# Shaping a minibinder against an Acinetobacter immunity protein

The starting design is a 94-residue minibinder that lays its third and fourth helices across its target, an Immunity protein 35 domain-containing protein from Acinetobacter. All structures and binding effects described here are computed, not measured.

Target sequence: MNFIQAKEIALKELTEISNYLGEKCIFFKTYEVKDKGWVFSYNTEEYLLKQNYSHALAGNHPMFVTLDGKLKYINLEEYDKLFENTWTKVIVE

Starting binder: MLFNLDIENFSGLSEEEKEKKAKEFFDEAKKLSDKKSDVEEFEKLFYEIEKNEKSSRAIMLAYMKFQKEFFKKYPDNPELVEKFLLAFEVILSF

Structure prediction before any mutation:
């Protein structure tokens, strides 16, 4: 599985979140974790692009897409474990 | 800076320390609000969401929708909104 395929999986889920909330969400921090998968952080477009704090999501868990194409939400402890070796973290666009 | 999972400010806190910090933010929100009973009701409902949801995904989605519905009540009170966002960030990042 590659980044493009992983992003398609994450975008499908983000569309479901956007529909559920009634407003558009976008990704803003995406990382490739060598030999594990991809982490996608997201928030509302209103917050990220217009800095509208009343639209901000807080405490929302990033999406993690595994190399075999499974999507799950990861909490702070899981996120920290993924990046214990920071040299495996690569920003992807 | 406070509204993503880049949570350097909360790393290393125990579960008890995170709950204490969230309570401090809710208490600050009560002091900033002209409608303290709304803040108190919000805090109560925030902790009740887990009782009614069946999965971690459903719980997370319920919290996100709850944040949105609450913030519709306070469109022009950024200090109050900031305290709630800090509380959500510290408690929900578990």

Binder helix 3 covers the target's Tyr20, Leu21, Leu57 and Tyr73, with salt bridges from its Arg57 and Lys68 to nearby target glutamates. Helix 4 follows the target loop from Ala56 to His61 and ends beside the target's Leu76. The binder's N-terminal loop reaches the target's Tyr47, Tyr53 and Leu76. Each variant is built on the best design so far, the incumbent, and compared with it.

## The paired helices

The swap L61I, in helix 3, is predicted to diminish binding. Leucine rests against the target's Tyr20; isoleucine keeps that contact and adds the target's Ile17, while the binder moves and its N-terminal loop finds new partners. The added contacts do not explain the loss, though a β-branched side chain may sit less comfortably in this helix.

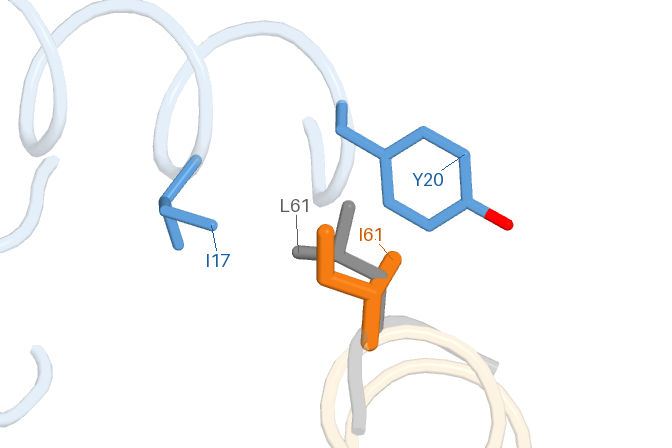
L61I beside the target's Ile17 and Tyr20, with the old side chain gray, the new one orange and target residues blue. Dashes in these pictures mark polar contacts in a single prediction; the description keeps to bonds found in a majority of the models.

Combining M60L in helix 3 with F88Y in helix 4 greatly diminishes predicted binding. Leu60 retains methionine's contacts with the target's His61 and Tyr73 and adds Gly59, while Tyr88 meets the target's Ala58 as phenylalanine does. The contacts reveal no cause, and this variant alone cannot divide the blame.

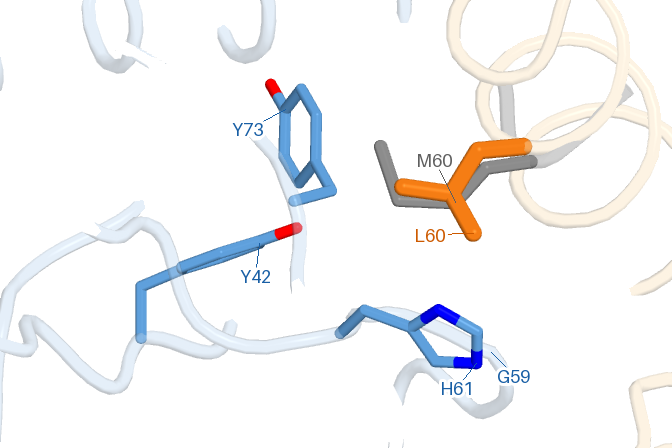
M60L among the target's Tyr42, Gly59, His61 and Tyr73.

On its own, F88Y is predicted to diminish binding. The ring now reaches the target's Gly59 as well as Ala58, but the binder's Glu89 and Ser93 lose their hydrogen bonds to the target backbone at Gly59 and Leu76. The added hydroxyl may disturb the seating of helix 4. Since the double swap fares worse, M60L probably adds a cost in that pairing.

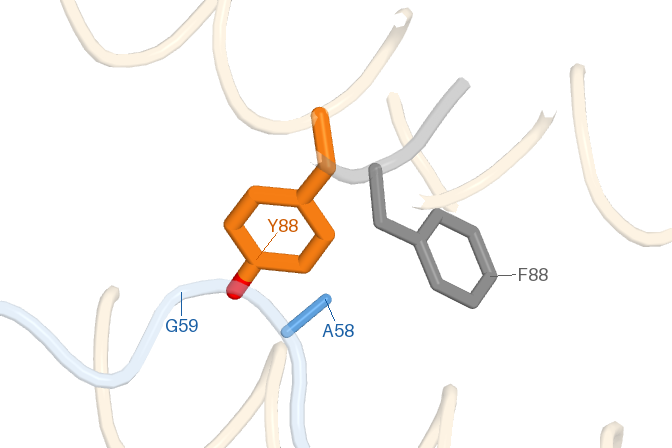
F88Y beside the target's Ala58 and Gly59.

A variant carrying A62I and L92H is expected to diminish binding. In helix 4, Leu92 lies against the target's Gly59 and hydrogen-bonds through its backbone to His61, whereas histidine only grazes that target residue. In helix 3, Ile62 gives up alanine's faint contact with the target's Tyr20. A polar ring may suit position 92 poorly, but neither swap is isolated.

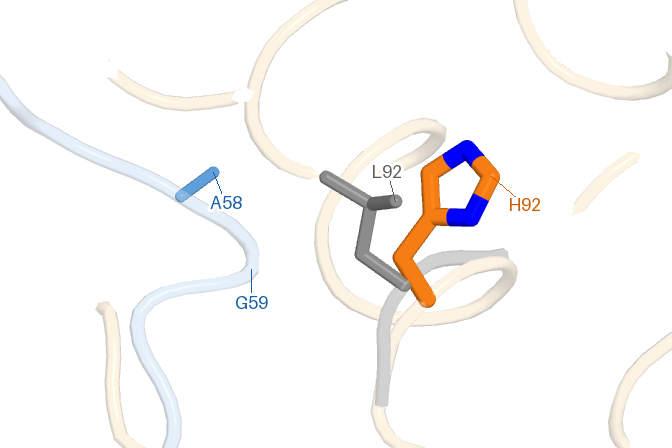
L92H near the target's Ala58 and Gly59.

## The ends of the binder chain

With F3L, predicted binding stays about the same. Phe3, in the N-terminal loop, leans on the target's Tyr47 and Tyr53. As the binder repositions, leucine stays against Tyr53 and its backbone hydrogen-bonds to both tyrosines, perhaps compensating for the missing ring. The starting design remains the incumbent.

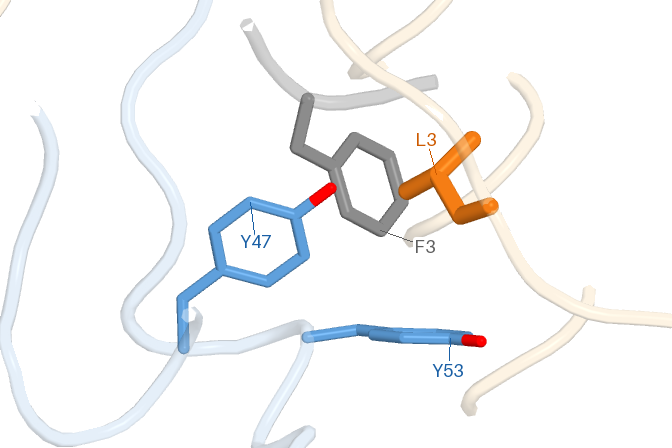
F3L with the target's Tyr47 and Tyr53, the old binder overlaid on the new pose.

At the C-terminus, F94Q diminishes computed binding. Both residues make the same backbone hydrogen bond to the target's Asn75, so the contacts leave the preference for phenylalanine unexplained.

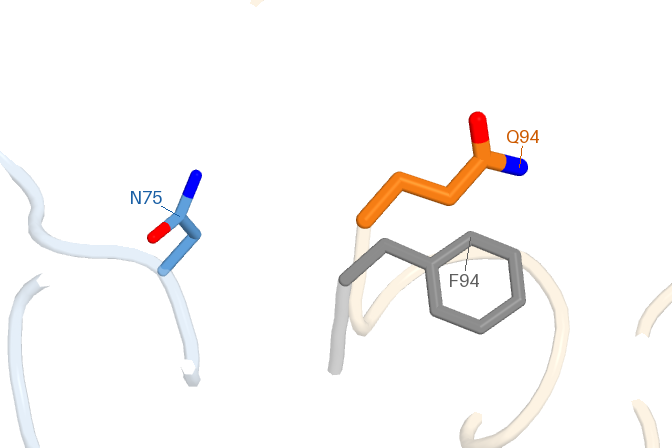
F94Q beside the target's Asn75.

L92F makes little difference to predicted binding and is not kept. Phenylalanine preserves leucine's contact with the target's Gly59 and its backbone bond to the target's His61, while the binder's Ser11 gains a hydrogen bond to the target's Asp80. Position 92 apparently has room for a nonpolar ring.

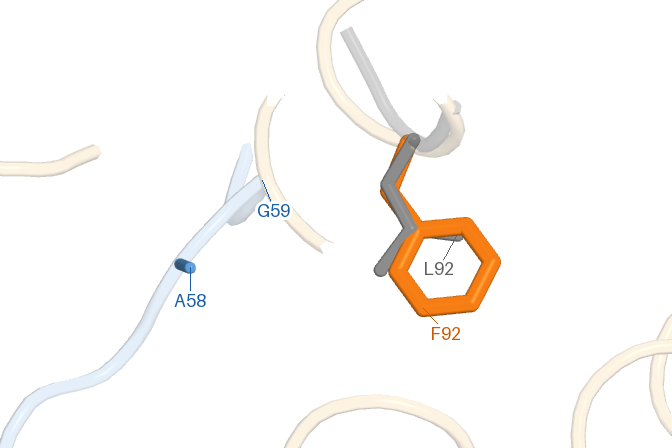
L92F near the target's Ala58 and Gly59.

## Helix 3 and the N-terminal loop

F71G, late in helix 3, is predicted to boost binding. Phenylalanine presses on the target's Ser54, which glycine scarcely reaches. Elsewhere, the binder's Met64 and Gln67 gain packing against the target's Ile17 and Ala58, respectively, although Met60 leaves the target's His61. Removing a bulky ring from a small polar partner may let the helix settle better. This variant becomes the incumbent.

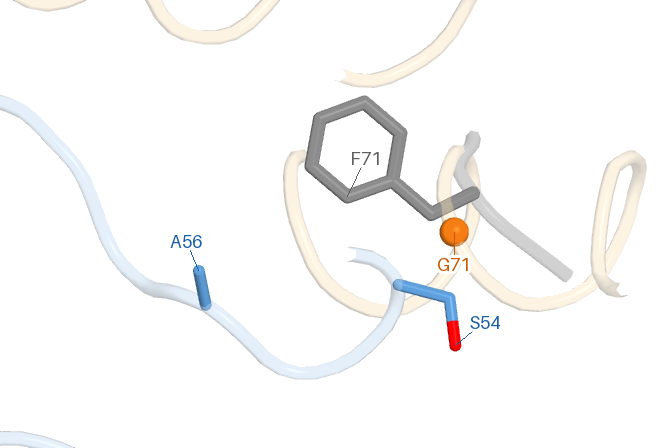
F71G near the target's Ser54 and Ala56.

Together, the loop swaps M1G and S11K boost predicted binding. Met1 lies on the target's Pro62 and Leu76; glycine instead uses its backbone to hydrogen-bond with the target's Asn60. Ser11 has no lasting partner, whereas lysine lies along the target's Leu76 and forms a salt bridge with Asp80. Flexibility at the terminus and a complementary charge could each help, and both swaps are carried forward.

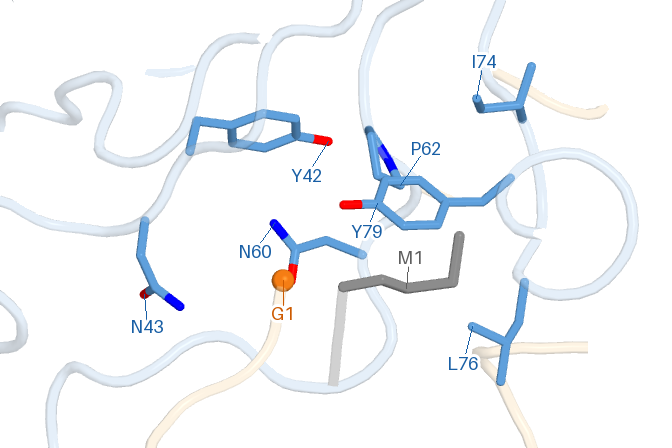
M1G with the target's Tyr42, Asn43, Asn60, Pro62, Ile74, Leu76 and Tyr79.

Pairing F3P with Q67V is predicted to diminish binding. Proline keeps the loop's contact with the target's Tyr47. In helix 3, valine touches the target's Leu57 and Ala58 but cannot reproduce glutamine's hydrogen bond to the Ala58 backbone, and the binder's Met64 and Leu85 lose some packing. The cost could come from the missing amide, the stiffer loop or both.

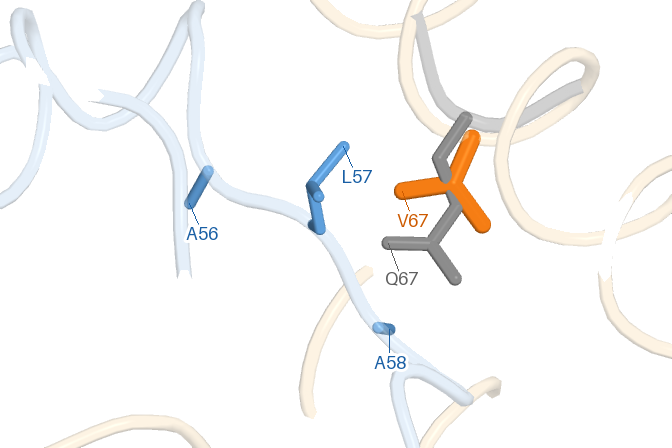
Q67V beside the target's Ala56, Leu57 and Ala58.

Modelled binding diminishes with G1I and K11H. Isoleucine abandons glycine's hydrogen bonds to the target's Asn60 and only brushes Tyr47 and Tyr53. Histidine stays on the target's Leu76 but replaces the salt bridge to Asp80 with a hydrogen bond, as might be expected of a mostly neutral side chain. Either change could loosen the loop.

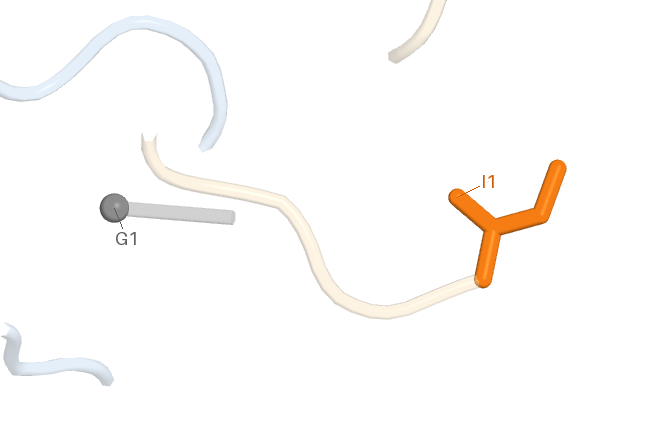
G1I with the old binder overlaid on the new pose and no target residue near enough to draw.

The combination of F3Y and R57E is expected to diminish binding. Tyr3 loses phenylalanine's hold on the target's Tyr47. In helix 3, Arg57 forms salt bridges with the target's Glu13 and Glu16; glutamate touches the target's Tyr73 but places a negative charge beside Glu13. Repulsion is a plausible contributor, though its share cannot be separated from that of the loop swap.

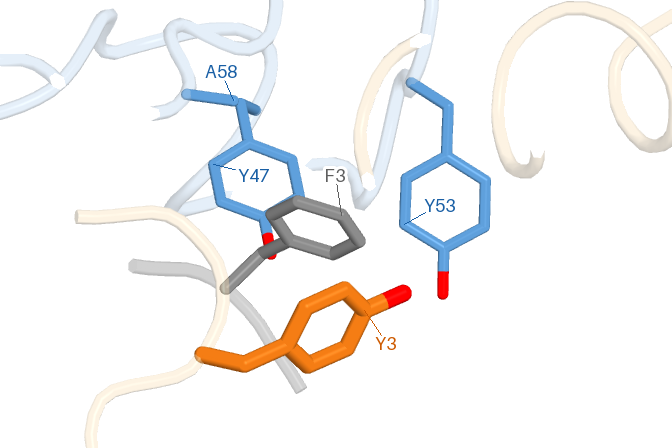
F3Y with the target's Tyr47, Tyr53 and Ala58.

## Around the target's Ala56–His61 loop

A variant with I7K, L85Y and S93G is predicted to diminish binding. Lys7 drops isoleucine's nonpolar contact with the target's Leu76, and Gly93, at the end of helix 4, loses serine's backbone hydrogen bond to that same residue. Midway along the helix, Tyr85 keeps the target's Tyr53 and Ala58 but loses Ala56. The binder seems to relax its grip around Leu76, although no single swap can be blamed.

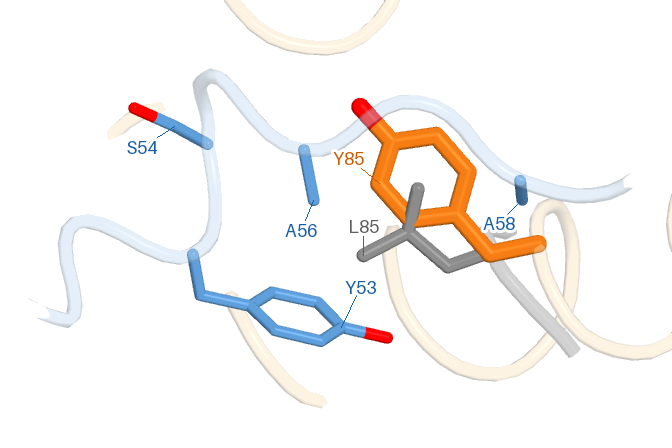
L85Y among the target's Tyr53, Ser54, Ala56 and Ala58.

L85A alone diminishes predicted binding. Leucine spans the target's Tyr53, Ala56 and Ala58, while alanine only just reaches Ala58. New contacts from the binder's Phe3 and Met60 do not make up the difference, suggesting that this patch needs a longer nonpolar side chain to cover it.

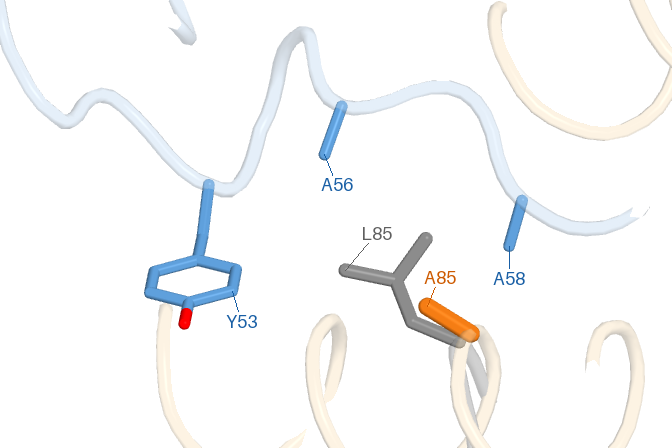
L85A near the target's Tyr53, Ala56 and Ala58.

Introducing S56E, M64L and F88V together is predicted to boost binding. In helix 3, position 56 has no stable target partner before or after, and Leu64 keeps the target's Leu21 and Leu57 while releasing Ile17 and Asn60. In helix 4, Val88 sits against the target's Ala58, which the incumbent's phenylalanine only skims. The binder's Phe3 also gains the target's Leu48, and the backbone of its Tyr74 bonds to the target's Ser54. Compact nonpolar side chains may seat the helices better, but the credit belongs to the group, and all three swaps enter the incumbent.

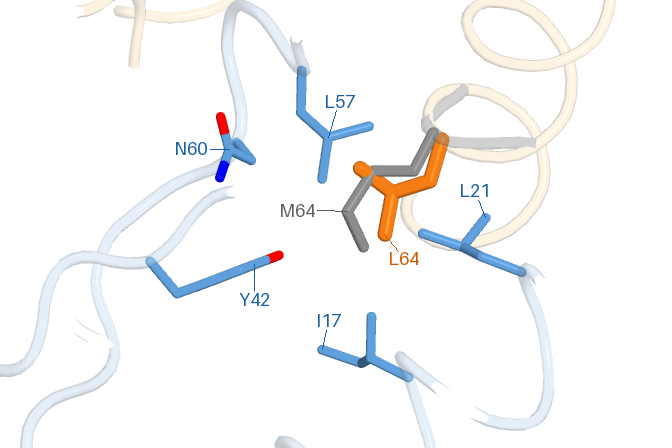
M64L among the target's Ile17, Leu21, Tyr42, Leu57 and Asn60.

Computed binding diminishes when A62K accompanies L85Y. Lys62, like alanine, hardly meets the target's Tyr20, and Tyr85 retains leucine's contacts with the target's Ala56 and Ala58. The binder's Val81 does lose the target's Ser54, which hints that the larger ring may displace the start of helix 4.

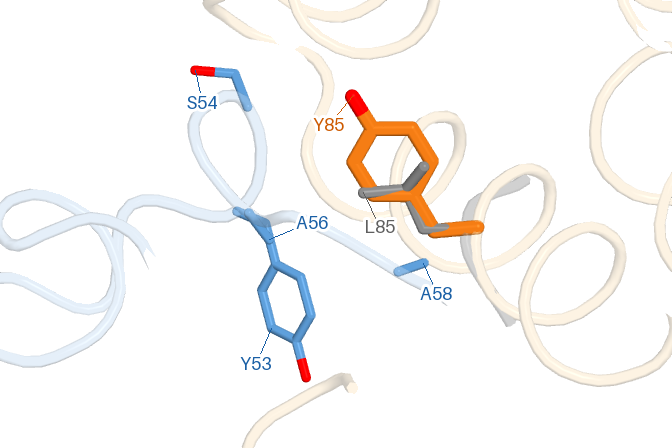
L85Y with the target's Tyr53, Ser54, Ala56 and Ala58.

## The N-terminus and helix 4

G1S, P78D and L85M together leave predicted binding essentially unchanged. Serine preserves glycine's backbone hydrogen bonds to the target's Asn43 and Asn60 and adds bonding to the Asn60 backbone. Asp78, early in helix 4, meets the target's Tyr53 more fully than proline does, while Met85 keeps the target's Ala58 but loses Ala56. Contacts with the target's Ser54 also disappear. Gains and losses may cancel, and the incumbent stands.

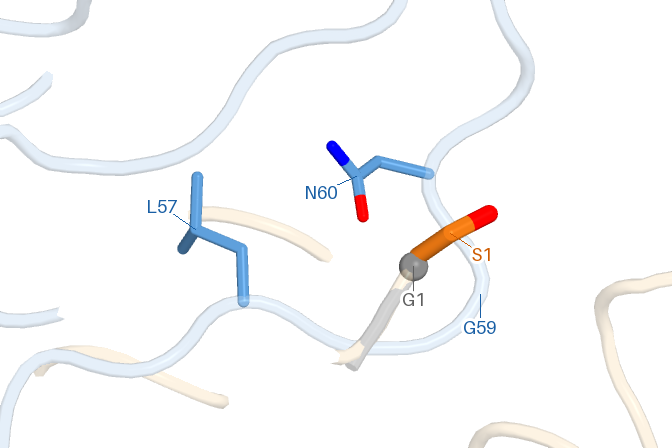
G1S near the target's Leu57, Gly59 and Asn60.

As a single swap, F3P is predicted to diminish binding sharply. Phe3 nestles against the target's Tyr47, Leu48 and Gln51, with a backbone hydrogen bond to Tyr47. Proline trades Gln51 for the target's Phe28 and loses that bond, while the binder's Gly1 and Leu2 lose their links to the target's Asn43, Asn60 and Ala58. Proline restricts the backbone and lacks an amide hydrogen, so it probably forces a loop shape whose new contacts are poor substitutes.

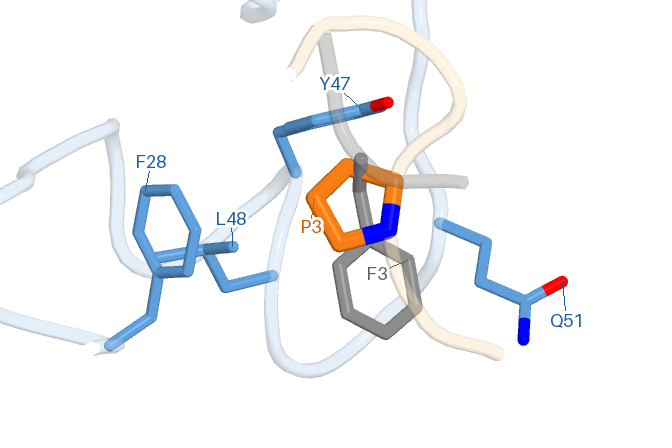
F3P among the target's Phe28, Tyr47, Leu48 and Gln51.

The helix 4 pair L85Y and L92M greatly diminishes modelled binding. Both positions keep their target partners, Ala56 and Ala58 for Tyr85 and Gly59 and His61 for Met92. The binder's Tyr74 and Val81 detach from the target's Ser54, but that also happens in the neutral variant containing L85M, so the contacts do not account for a loss this large.

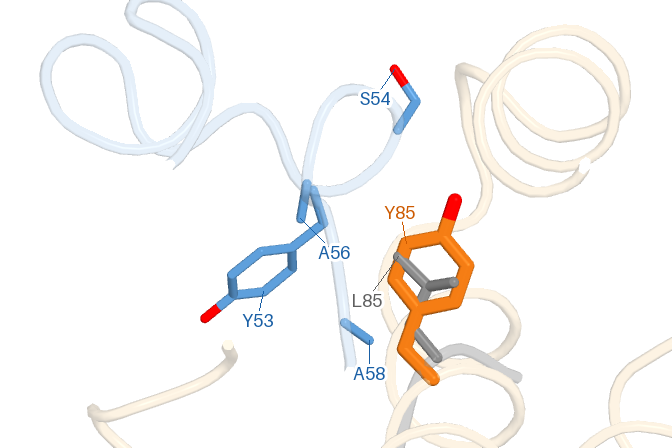
L85Y beside the target's Tyr53, Ser54, Ala56 and Ala58.

## The whole interface

The best design carries M1G, S11K, S56E, M64L, F71G and F88V. Together they are predicted to boost binding greatly over the starting design, and the interface is modelled with confidence.

Final binder: GLFNLDIENFKGLSEEEKEKKAKEFFDEAKKLSDKKSDVEEFEKLFYEIEKNEKSERAIMLAYLKFQKEFGKKYPDNPELVEKFLLAVEVILSF

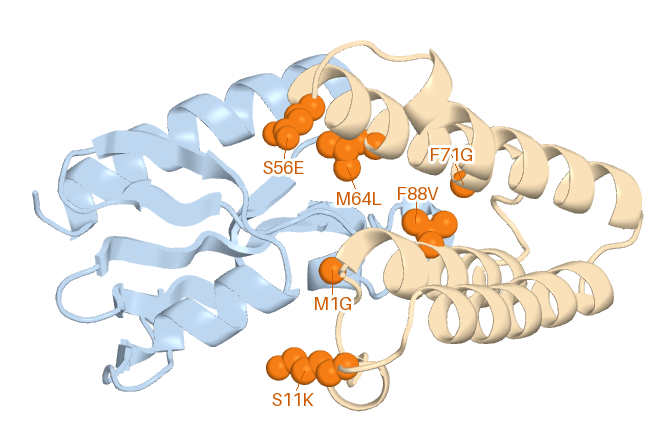
The final complex, with the target pale blue, the binder pale orange and side chains that differ from the start shown as orange spheres.

The predictions favor a nonpolar center of moderately sized side chains. The binder's Leu61 covers the target's Tyr20, Met60 its Tyr73, and Leu64 its Leu21 and Leu57, while the binder's Leu85, Val88 and Leu92 line the target loop from Ala56 to Gly59. Position 92 also accepts phenylalanine, whereas position 71 does better with glycine than with that ring.

Around this center, the favored design sets positive charges against target acids: Lys11 against Asp80, Arg57 against Glu13 and Glu16, and Lys68 against Glu23. The binder's Gln67, Glu89 and Ser93 hydrogen-bond to the target backbone. Its N-terminal loop appears best served by a small first residue, glycine or serine, and by phenylalanine at position 3, where leucine is tolerated in the starting design.

The clearest things to avoid, according to the predictions, are proline at binder position 3, isoleucine at 61, alanine at 85, tyrosine at 88 and glutamine at 94. Tyrosine at 85, leucine at 60, a negative charge at 57 and a bulky first residue also look unfavorable, though that evidence comes from combined swaps.